Editing an antibody Fv against an OsmC family protein

The target is an OsmC family protein from Acidobacteriota: MKGKIRWIQNLQFEAETENGHKIKMDAPKTSHGDDTAPTPMQYVLLGTAGCTAFDVVVILKKKKQNVKNFEVEVSAKRADTHPKVFTEIEILYKIYGENISEKAVEQAIKLSKEKYCSASIMIGKTAKITTRYEIIEA

The starting Fv, with heavy (HC) and light (LC) chains each numbered sequentially: VH: EVQLQQSGPELVKPGASVKMSCKASGYTFTDHYMNWVKQSHGKSLEWIGRIYPKYGKTFYNQKFKGKATLTVDKSSRTAHMELRSLTSADSALYFCVRGLEHSYTRLAYWGQGTTVTVSS VL: DILLTQSPAILSVSPGERVSFSCRASQSINEHLHWYQQRTNGSPRLVIKYADELLSGIPSRFSGSGSGTDFTLSINSVESEDIADYYCQQVNDRPLTFGGGTKLEIK

The two are predicted to dock like this:
């Protein structure tokens, strides 16, 4: 896995993945950035949520669950002192569908958290990760 | 601790309506489905439906569509069920029920029940 | 609607005996079945979830088994506090449905 980060100006950077996808990074104005893009730590948080979101939606489809929509909300707390690592992360999975099996959802989240989600396993060594879900019936 | 306190017994005439309440405490009311279950004389259990207080979304057992209406009052943490056009077949014990954790099917926390008696 | 048939209607056993409750579904529900205990004048109590998963606080003498259409709740050594009605509930399809119940009596 390879990538490139190129300095634009101030605290603005452009990142490119080896398969050619581009994203931008910046900092908030309170940290002397221009607030034009997510911060590096926001990408880490969203990458963690996205990693487990992929696992859960794929597992639910394999379990033949009738999922109509799927969202993940994520929030984090950071340490008060440098290097201000994530200390707590909360992940809320929102599953919209019909006759969704709660056992299937709980199994999917457990498999992601314990086995498949490399990002949450890595981050979980320094942050307490808690997970919740909502099933919203259609 | 999770508690569901239901309103008292109702003695009503055929054709009338009744609205019973279920006051919740000990948990975040809007984060948990509230189910309703009928227990008839002879002890049979029937699931009436459920409501998700956060969004007010309901799902009814087809047998109870037009008979039961589920609502919530978020500010008072109270769920309500109204039964209309009452007949003797509606005489029963009615429970409000919250699920285990955030479950909408694992019926773990039951109110004490509200008895409805329909007599002429 | 999925029909759950519980048999027998009444089980009479002596203290310390093993007892088994039967629940049969009208179609496959996989493991999506829960068991409830209801003592006289009490509200139902969830004792087994997903056919075989014992709830916290329920004595280890209780166990569940089955998948598909045939399910069993067992008590391996009945105690007087186990006198109750027992109901199965399927959660595979809406509407949720309950069996008709089996009454446990002590001789």
């Amino acid at each position: 896995m390879k990538g490139k980060i190129r300095w634009i100006q101030n605290l603005q950077f452009e990142a490119e993945t080896e398969n050619g996808h581009k994203i931008k990074m910046d900092a908030p104005k309170t940290s002397h950035g221009d607030d034009t893009a997510p911060t590096p730590m926001q990408y880490v948080l969203l990458g963690t949520a996205g990693c487990t979101a992929f696992d859960v939606v794929v597992i639910l489809k394999k379990k033949k669950q009738n999922v109509k929509n799927f969202e993940v909300e994520v929030s984090a707390k950071r340490a008060d002192t440098h290097p201000k690592v994530f200390t707590e992360i909360e992940i809320l999975y929102k599953i919209y569908g019909e006759n969704i099996s709660e056992k299937a959802v709980e199994q999917a989240i457990k498999l992601s958290k314990e086995k498949y989600c490399s990002a949450s396993i890595m981050i979980g060594k320094t942050a307490k990760i808690t997970t919740r879900y909502e099933i919203i019936e259609a | 601790e999770v508690q569901l306190q239901q309103s008292g017994p109702e003695l009503v005439k055929p054709g009338a309506s009744v609205k019973m309440s279920c006051k919740a405490s000990g948990y975040t009311f809007t984060d948990h489905y509230m189910n309703w279950v009928k227990q008839s004389h002879g002890k049979s259990l029937e699931w009436i439906g459920r409501i998700y207080p956060k969004y007010g979304k309901t799902f009814y057992n087809q047998k109870f569509k037009g008979k039961a209406t589920l609502t919530v009052d978020k500010s008072s943490r109270t769920a309500h069920m109204e039964l209309r056009s009452l007949t003797s077949a509606d005489s029963a014990l009615y429970f409000c029920v919250r699920g285990l954790e955030h479950s909408y099917t694992r019926l773990a926390y039951w109110g004490q029940g509200t008895t409805v008696t329909v007599s002429s | 609607d999925i029909l759950l048939t519980q048999s027998p209607a009444i089980l009479s056993v002596s203290p310390g005996e093993r007892v088994s409750f039967s629940c049969r579904a009208s179609q496959s529900i996989n493991e999506h079945l829960h068991w409830y205990q209801q003592r006289t004048n009490g509200s139902p109590r969830l004792v087994i979830k997903y056919a075989d998963e014992l709830l916290s606080g329920i004595p280890s003498r209780f166990s569940g088994s089955g998948s598909g259409t045939d399910f069993t709740l067992s008590i391996n050594s009945v105690e007087s506090e186990d006198i109750a009605d027992y109901y199965c509930q399927q959660v595979n399809d809406r509407p949720l449905t309950f069996g008709g119940g089996t009454k446990l009596e002590i001789k």

All structures and changes in binding here are computed predictions, not measurements.

The first variant makes HC K57H, HC Y104T, LC E53Q and LC R94N. HC K57 grazes target I136 and E137, while HC Y104 lies against target E102, I135 and E137. LC E53 and LC R94 form salt bridges with target K103 and E137, respectively. Does the variant retain, exceed or fall short of the binding of the starting design, our reference?

Result: It is predicted to fall far short. No reliable pose emerges, but losing a large ring and both salt bridges is a plausible cause.

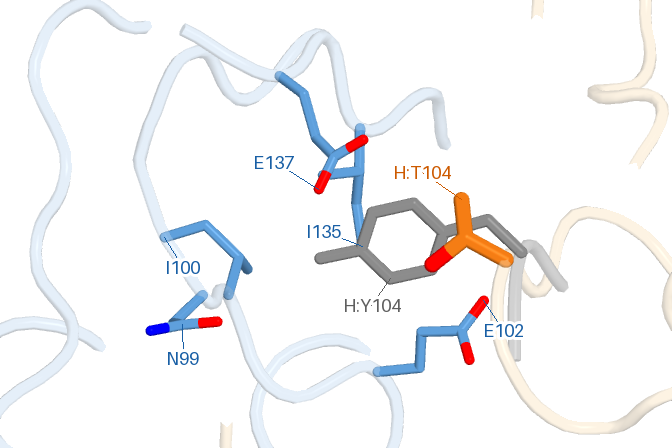
HC Y104T laid onto the reference pose, with the old side chain gray, the new one orange, and target residues including E102, I135 and E137 blue. Here and below, any dashes link polar atoms that lie close in one sampled model; only those that persist from model to model count as bonds in the text.

HC H32 has no steady contact, HC K54 pairs with target E134, and HC Y55 touches target K94 and I136. If we make HC H32N, K54S and Y55R, plus HC Y104R beside target E102, do we lose affinity?

Result: Yes, predicted affinity falls sharply. The binder cannot be placed with confidence, so the cause stays unresolved.

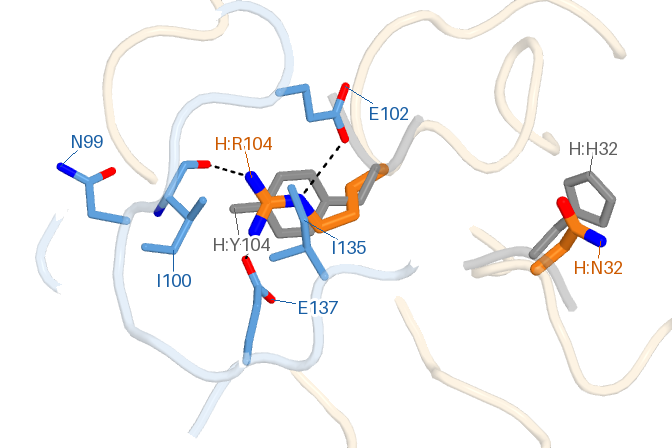
HC Y104R and H32N, with target E102, I135 and E137.

HC Y52 hydrogen-bonds to target E134, HC G56 has no steady contact, HC H102 brushes target E102 and Y133, and LC E31 pairs with target K103. What's the binding verdict on HC Y52F, G56D and H102Y with LC E31D?

Result: Favorable, with stronger predicted binding, and this variant becomes the reference. HC F52 rests on target E134 and I136, HC Y102 leans on target R132, and LC D31 keeps the salt bridge. HC D56 finds no partner, while unedited HC D31 gains a salt bridge to target R132. Better aromatic packing along the target strand may explain the gain, though no edit is isolated.

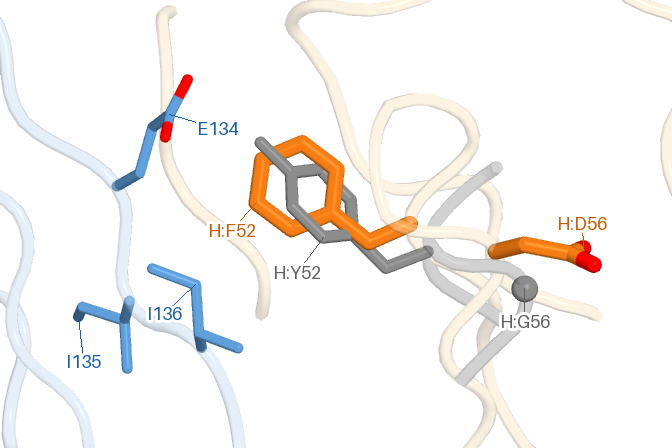
HC Y52F and G56D, with target E134, I135 and I136.

HC Y104 sits against target E102, I135 and E137, and LC Y50 lies on target K103, hydrogen-bonding to its backbone. Does HC Y104R with LC Y50S retain, exceed or fall short of the reference's binding?

Result: It roughly retains predicted binding, and the reference stays. HC R104 keeps the packing and adds salt bridges to both glutamates, whereas LC S50 hardly reaches target K103. A gain and a loss may be cancelling.

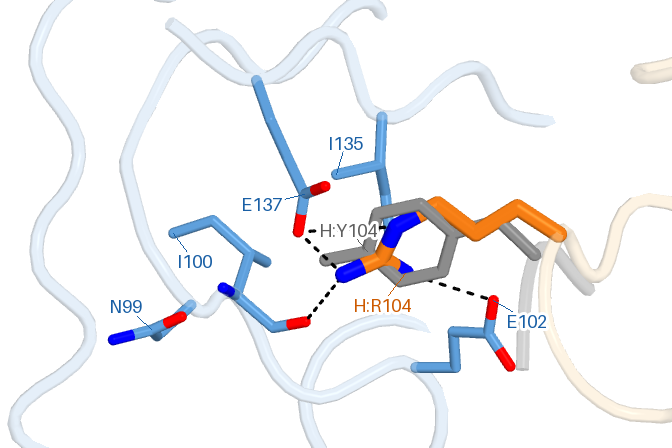
HC Y104R, with target I100, E102, I135 and E137.

HC Y33 hydrogen-bonds to the target backbone at I135 and E137, HC Y104 and T105 contact target E102, and LC E53 pairs with target K103. If we make HC Y33K, Y104I and T105R with LC E53Q, do we lose affinity?

Result: Yes, computed affinity drops steeply. No trustworthy structure shows why, though disrupting several polar contacts at once could be responsible.

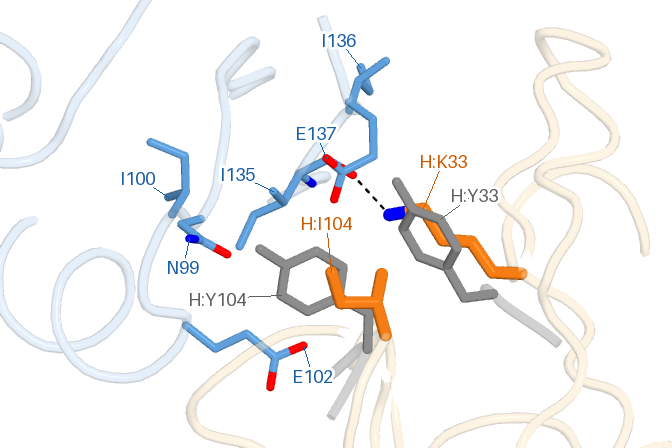
HC Y104I and Y33K, with target E102, I135 and E137.

HC S103 and T105 hydrogen-bond to target E102, LC N92 skims target N99, and LC R94 pairs with target E137. What's the verdict on HC S103E and T105N with LC N92T and R94F?

Result: Unfavorable, with much weaker predicted binding. The pose is uncertain, but adding an acid and removing a base probably suits this glutamate-rich patch poorly.

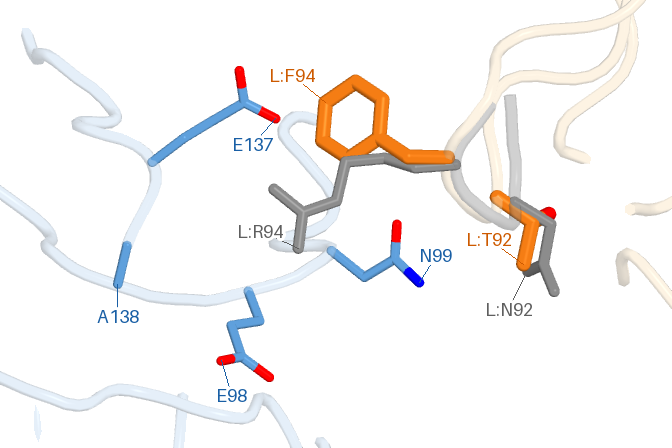
LC R94F and N92T laid onto the reference pose, with target N99 and E137.

HC F59, HC Y104 and LC R94 all contact target E137, and LC N92 just reaches target N99. Do HC F59Y and Y104R with LC N92S and R94Y match, exceed or fall short of the reference?

Result: Modelled binding falls far short. HC R104 pairs with target E102 and E137, but the other new residues make no steady contact. Since that arginine is tolerated in the fourth variant, suspicion falls on the lost contacts, particularly the LC R94 salt bridge.

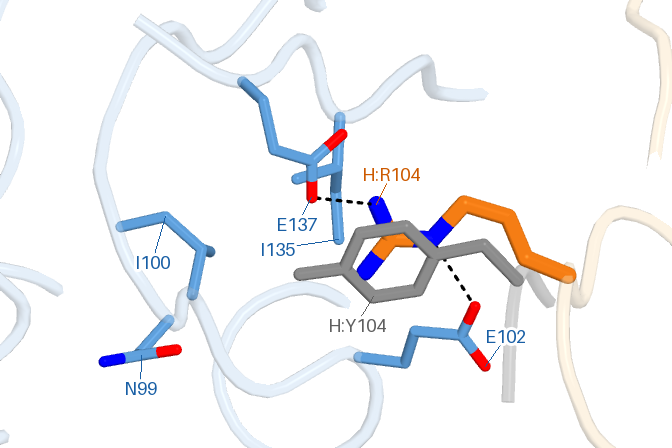
HC Y104R, with target N99, E102, I135 and E137.

HC Y33 holds the target backbone at I135 and E137, and HC K57 rests on target I136. If we make HC Y33D and K57Y, do we lose affinity?

Result: Yes, the predicted loss is large, and no dependable pose is found. Aspartate may be too short for the tyrosine's hydrogen bonds, and it brings negative charge toward an acidic strand.

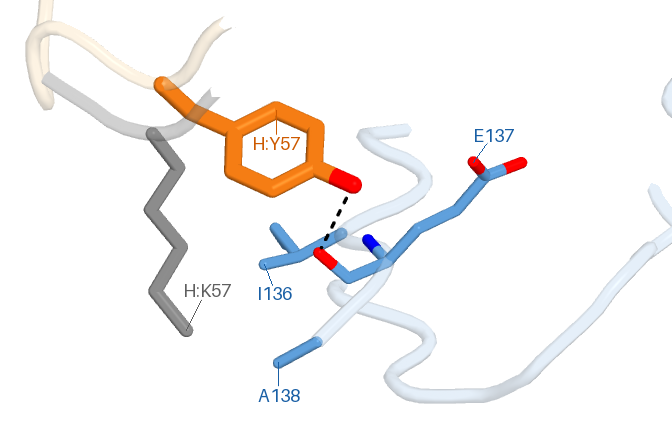
HC K57Y, with target I136, E137 and A138.

HC Y102 leans on target R132, LC D31 and Y50 hold target K103, and LC N92 grazes target N99. What's the verdict on HC Y102W with LC D31S, Y50D and N92H?

Result: Unfavorable, with weaker predicted binding. HC W102 covers target R132 and Y133, and LC H92 remains marginal. LC S31 offers target K103 only a hydrogen bond, while LC D50 sits near the like charge of target E106. These electrostatic costs probably outweigh any added packing.

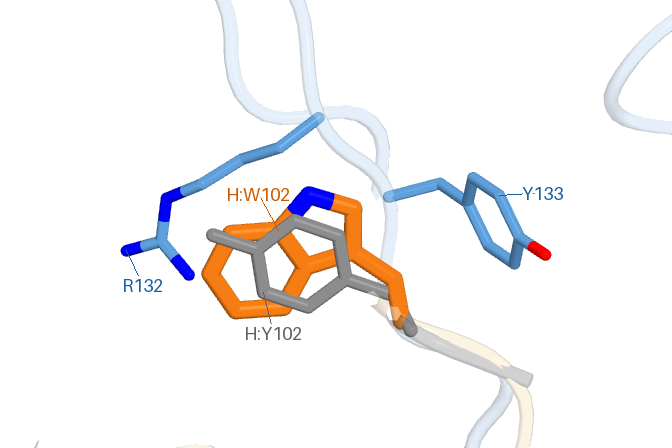
HC Y102W, with target R132 and Y133.

HC Y102F alters the ring against target R132, and LC D31Q replaces an acid paired with target K103. Does this variant retain, exceed or fall short of the reference's binding?

Result: It is predicted to fall short. HC F102 keeps the packing, but LC Q31 scarcely meets the lysine. The lost salt bridge is the likelier cause, although the missing tyrosine hydroxyl could also matter.

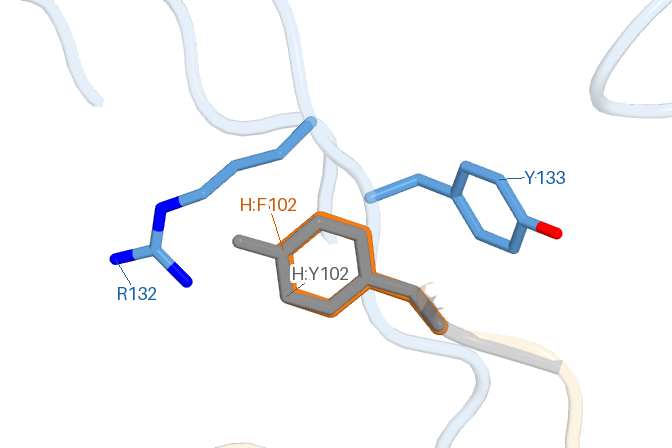
HC Y102F, with target R132 and Y133.

HC Y55 hydrogen-bonds to target K94 and E134 and lies on I136, while HC T105 hydrogen-bonds to target E102. If we make HC Y55H and T105Y, do we lose affinity?

Result: Yes, expected affinity falls a long way, with no settled pose. Histidine may lack the reach needed at HC 55, or tyrosine may crowd the space at HC 105.

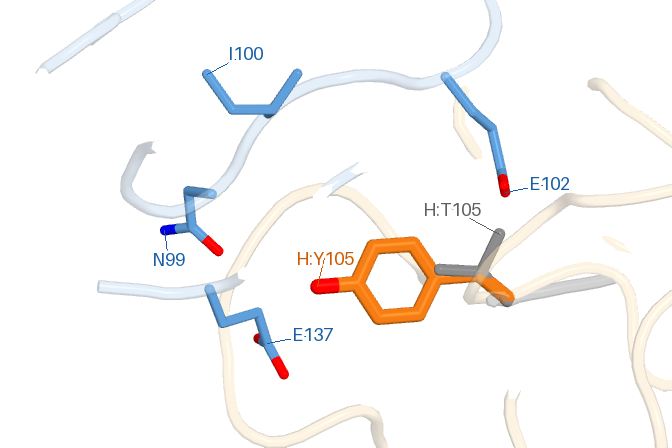
HC T105Y laid onto the reference pose, with target N99, I100 and E102.

HC Y102 touches target R132, HC Y104 and T105 engage target E102, and LC Y50 lies on target K103. What's the verdict on HC Y102G, Y104D and T105S with LC Y50G?

Result: Unfavorable, with far weaker modelled binding. HC S105 still bonds to target E102, but the glycines give up the rings' packing. HC D104 sits near target E102 and E106, and HC R106 loses its salt bridge to the former. Repulsion and lost packing probably combine.

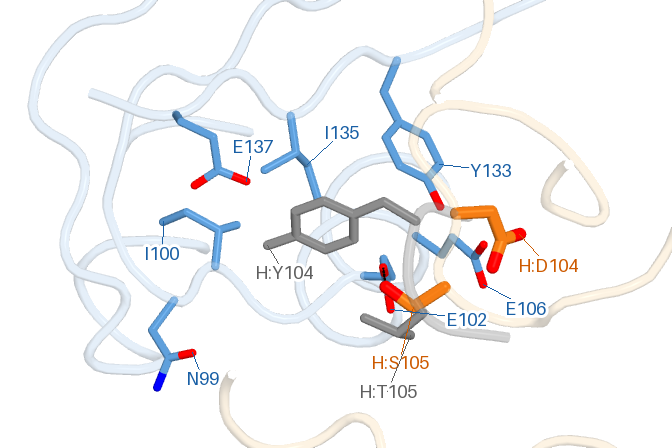
HC Y104D and T105S, with target E102, E106 and E137.

HC R50 pairs with target E137, which HC F59 also touches. HC S103 hydrogen-bonds to target E102, and HC R106 bridges target E102 and E106. Do HC R50M, F59Y, S103L and R106G match, exceed or fall short of the reference?

Result: Predicted binding falls far short. The new contacts cannot be read reliably, but stripping positive partners from the target's glutamates is a likely cost.

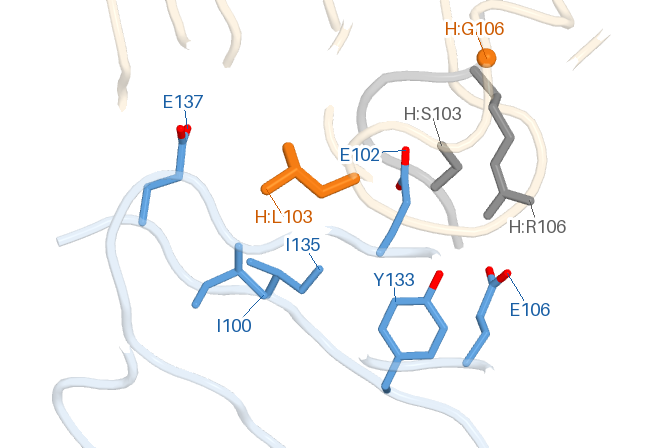
HC R106G and S103L laid onto the reference pose, with target E102, E106 and Y133.

Besides its salt bridges, HC R106 hydrogen-bonds to target Y133, while LC D93 only brushes target N99. If we make HC R106K and LC D93N, do we lose affinity?

Result: No, we gain predicted affinity, and this variant becomes the reference. HC K106 keeps both salt bridges without that hydrogen bond, and LC N93 has no steady contact. Elsewhere, HC Y104 trades a hydrogen bond to target I100 for one to E137, and LC D31 and H32 settle against target K103. Either this adjustment or the binder's reduced negative charge could help.

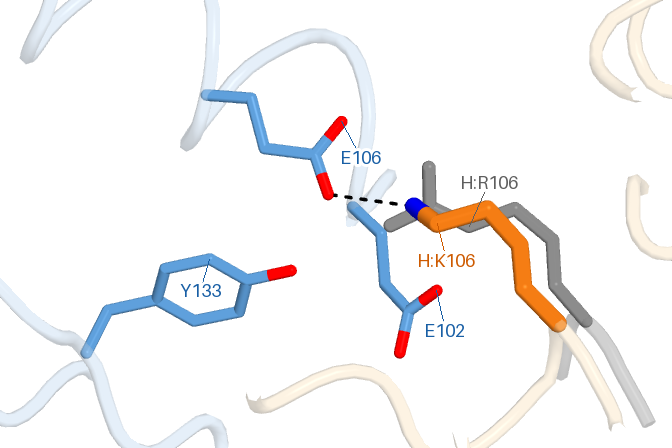
HC R106K, with target E102, E106 and Y133.

HC S103 hydrogen-bonds to target E102, and LC Y50 now engages both target K103 and E106. What's the verdict on HC S103R with LC Y50D?

Result: Unfavorable, with much weaker computed binding. HC R103 gains a salt bridge to target E106 while HC K106 loses its own, and LC D50 loses steady contact. The variant seems merely to relocate a charge pair while giving up a useful ring.

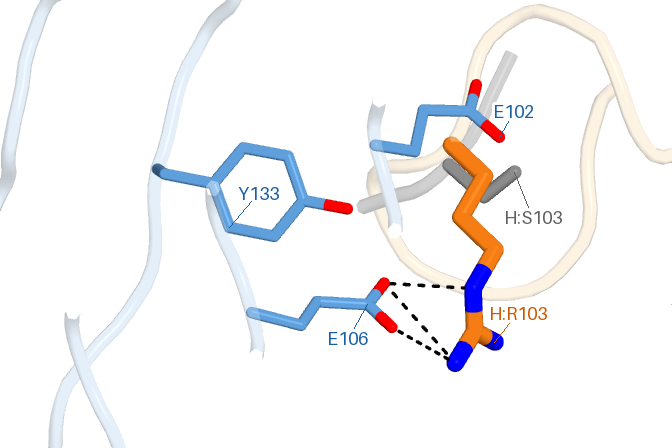
HC S103R, with target E102, E106 and Y133.

HC Y104 contacts target E102, I135 and E137, and LC D31 pairs with target K103. HC L107 and LC L55 have no steady target partner. Do HC Y104R and L107F with LC D31E and L55V retain, exceed or fall short of the reference's binding?

Result: They roughly retain predicted binding, and the reference stays. LC E31 keeps the salt bridge, and HC F107 and LC V55 remain unengaged. HC R104 pairs with target E102 and E137, but HC K106 loses its bridge to target E102, perhaps offsetting the gain.

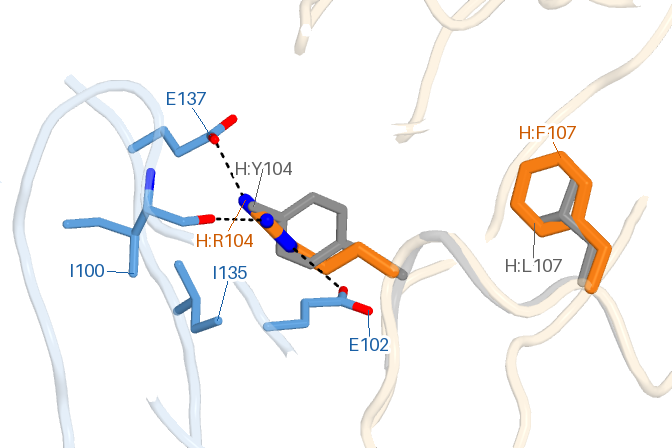
HC Y104R and L107F, with target E102, I135 and E137.

The best design carries HC Y52F, G56D, H102Y and R106K with LC E31D and D93N, and is predicted to bind far better than the start: VH: EVQLQQSGPELVKPGASVKMSCKASGYTFTDHYMNWVKQSHGKSLEWIGRIFPKYDKTFYNQKFKGKATLTVDKSSRTAHMELRSLTSADSALYFCVRGLEYSYTKLAYWGQGTTVTVSS VL: DILLTQSPAILSVSPGERVSFSCRASQSINDHLHWYQQRTNGSPRLVIKYADELLSGIPSRFSGSGSGTDFTLSINSVESEDIADYYCQQVNNRPLTFGGGTKLEIK

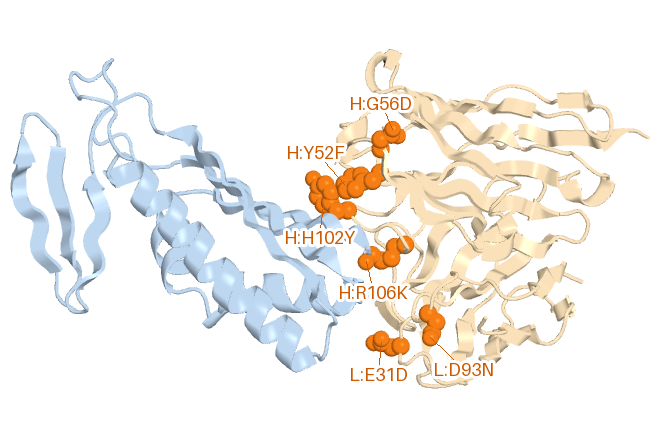
The final complex, with the target pale blue, the binder pale orange, and side chains that differ from the start as orange spheres.

The predictions favor positive partners for the target's glutamates: lysine or arginine at HC 106 for E102 and E106, HC R50 and LC R94 for E137, and HC K54 for E134. HC 104 suits tyrosine or arginine, both long enough to pack and hydrogen-bond, flanked by small polar residues at HC 103 and 105. Aromatic rings at HC 33, 52, 55, 59 and 102 line the target strand from R132 to E137. Target K103 is best served by an acid at LC 31 and tyrosine at LC 50.

Because the edits come in groups, each preference is an inference. On that basis, the predictions favor avoiding acids at HC 33, 103 and 104 and LC 50, shorter side chains at HC 104, bulky ones at HC 103 and 105, and edits that remove an established salt bridge.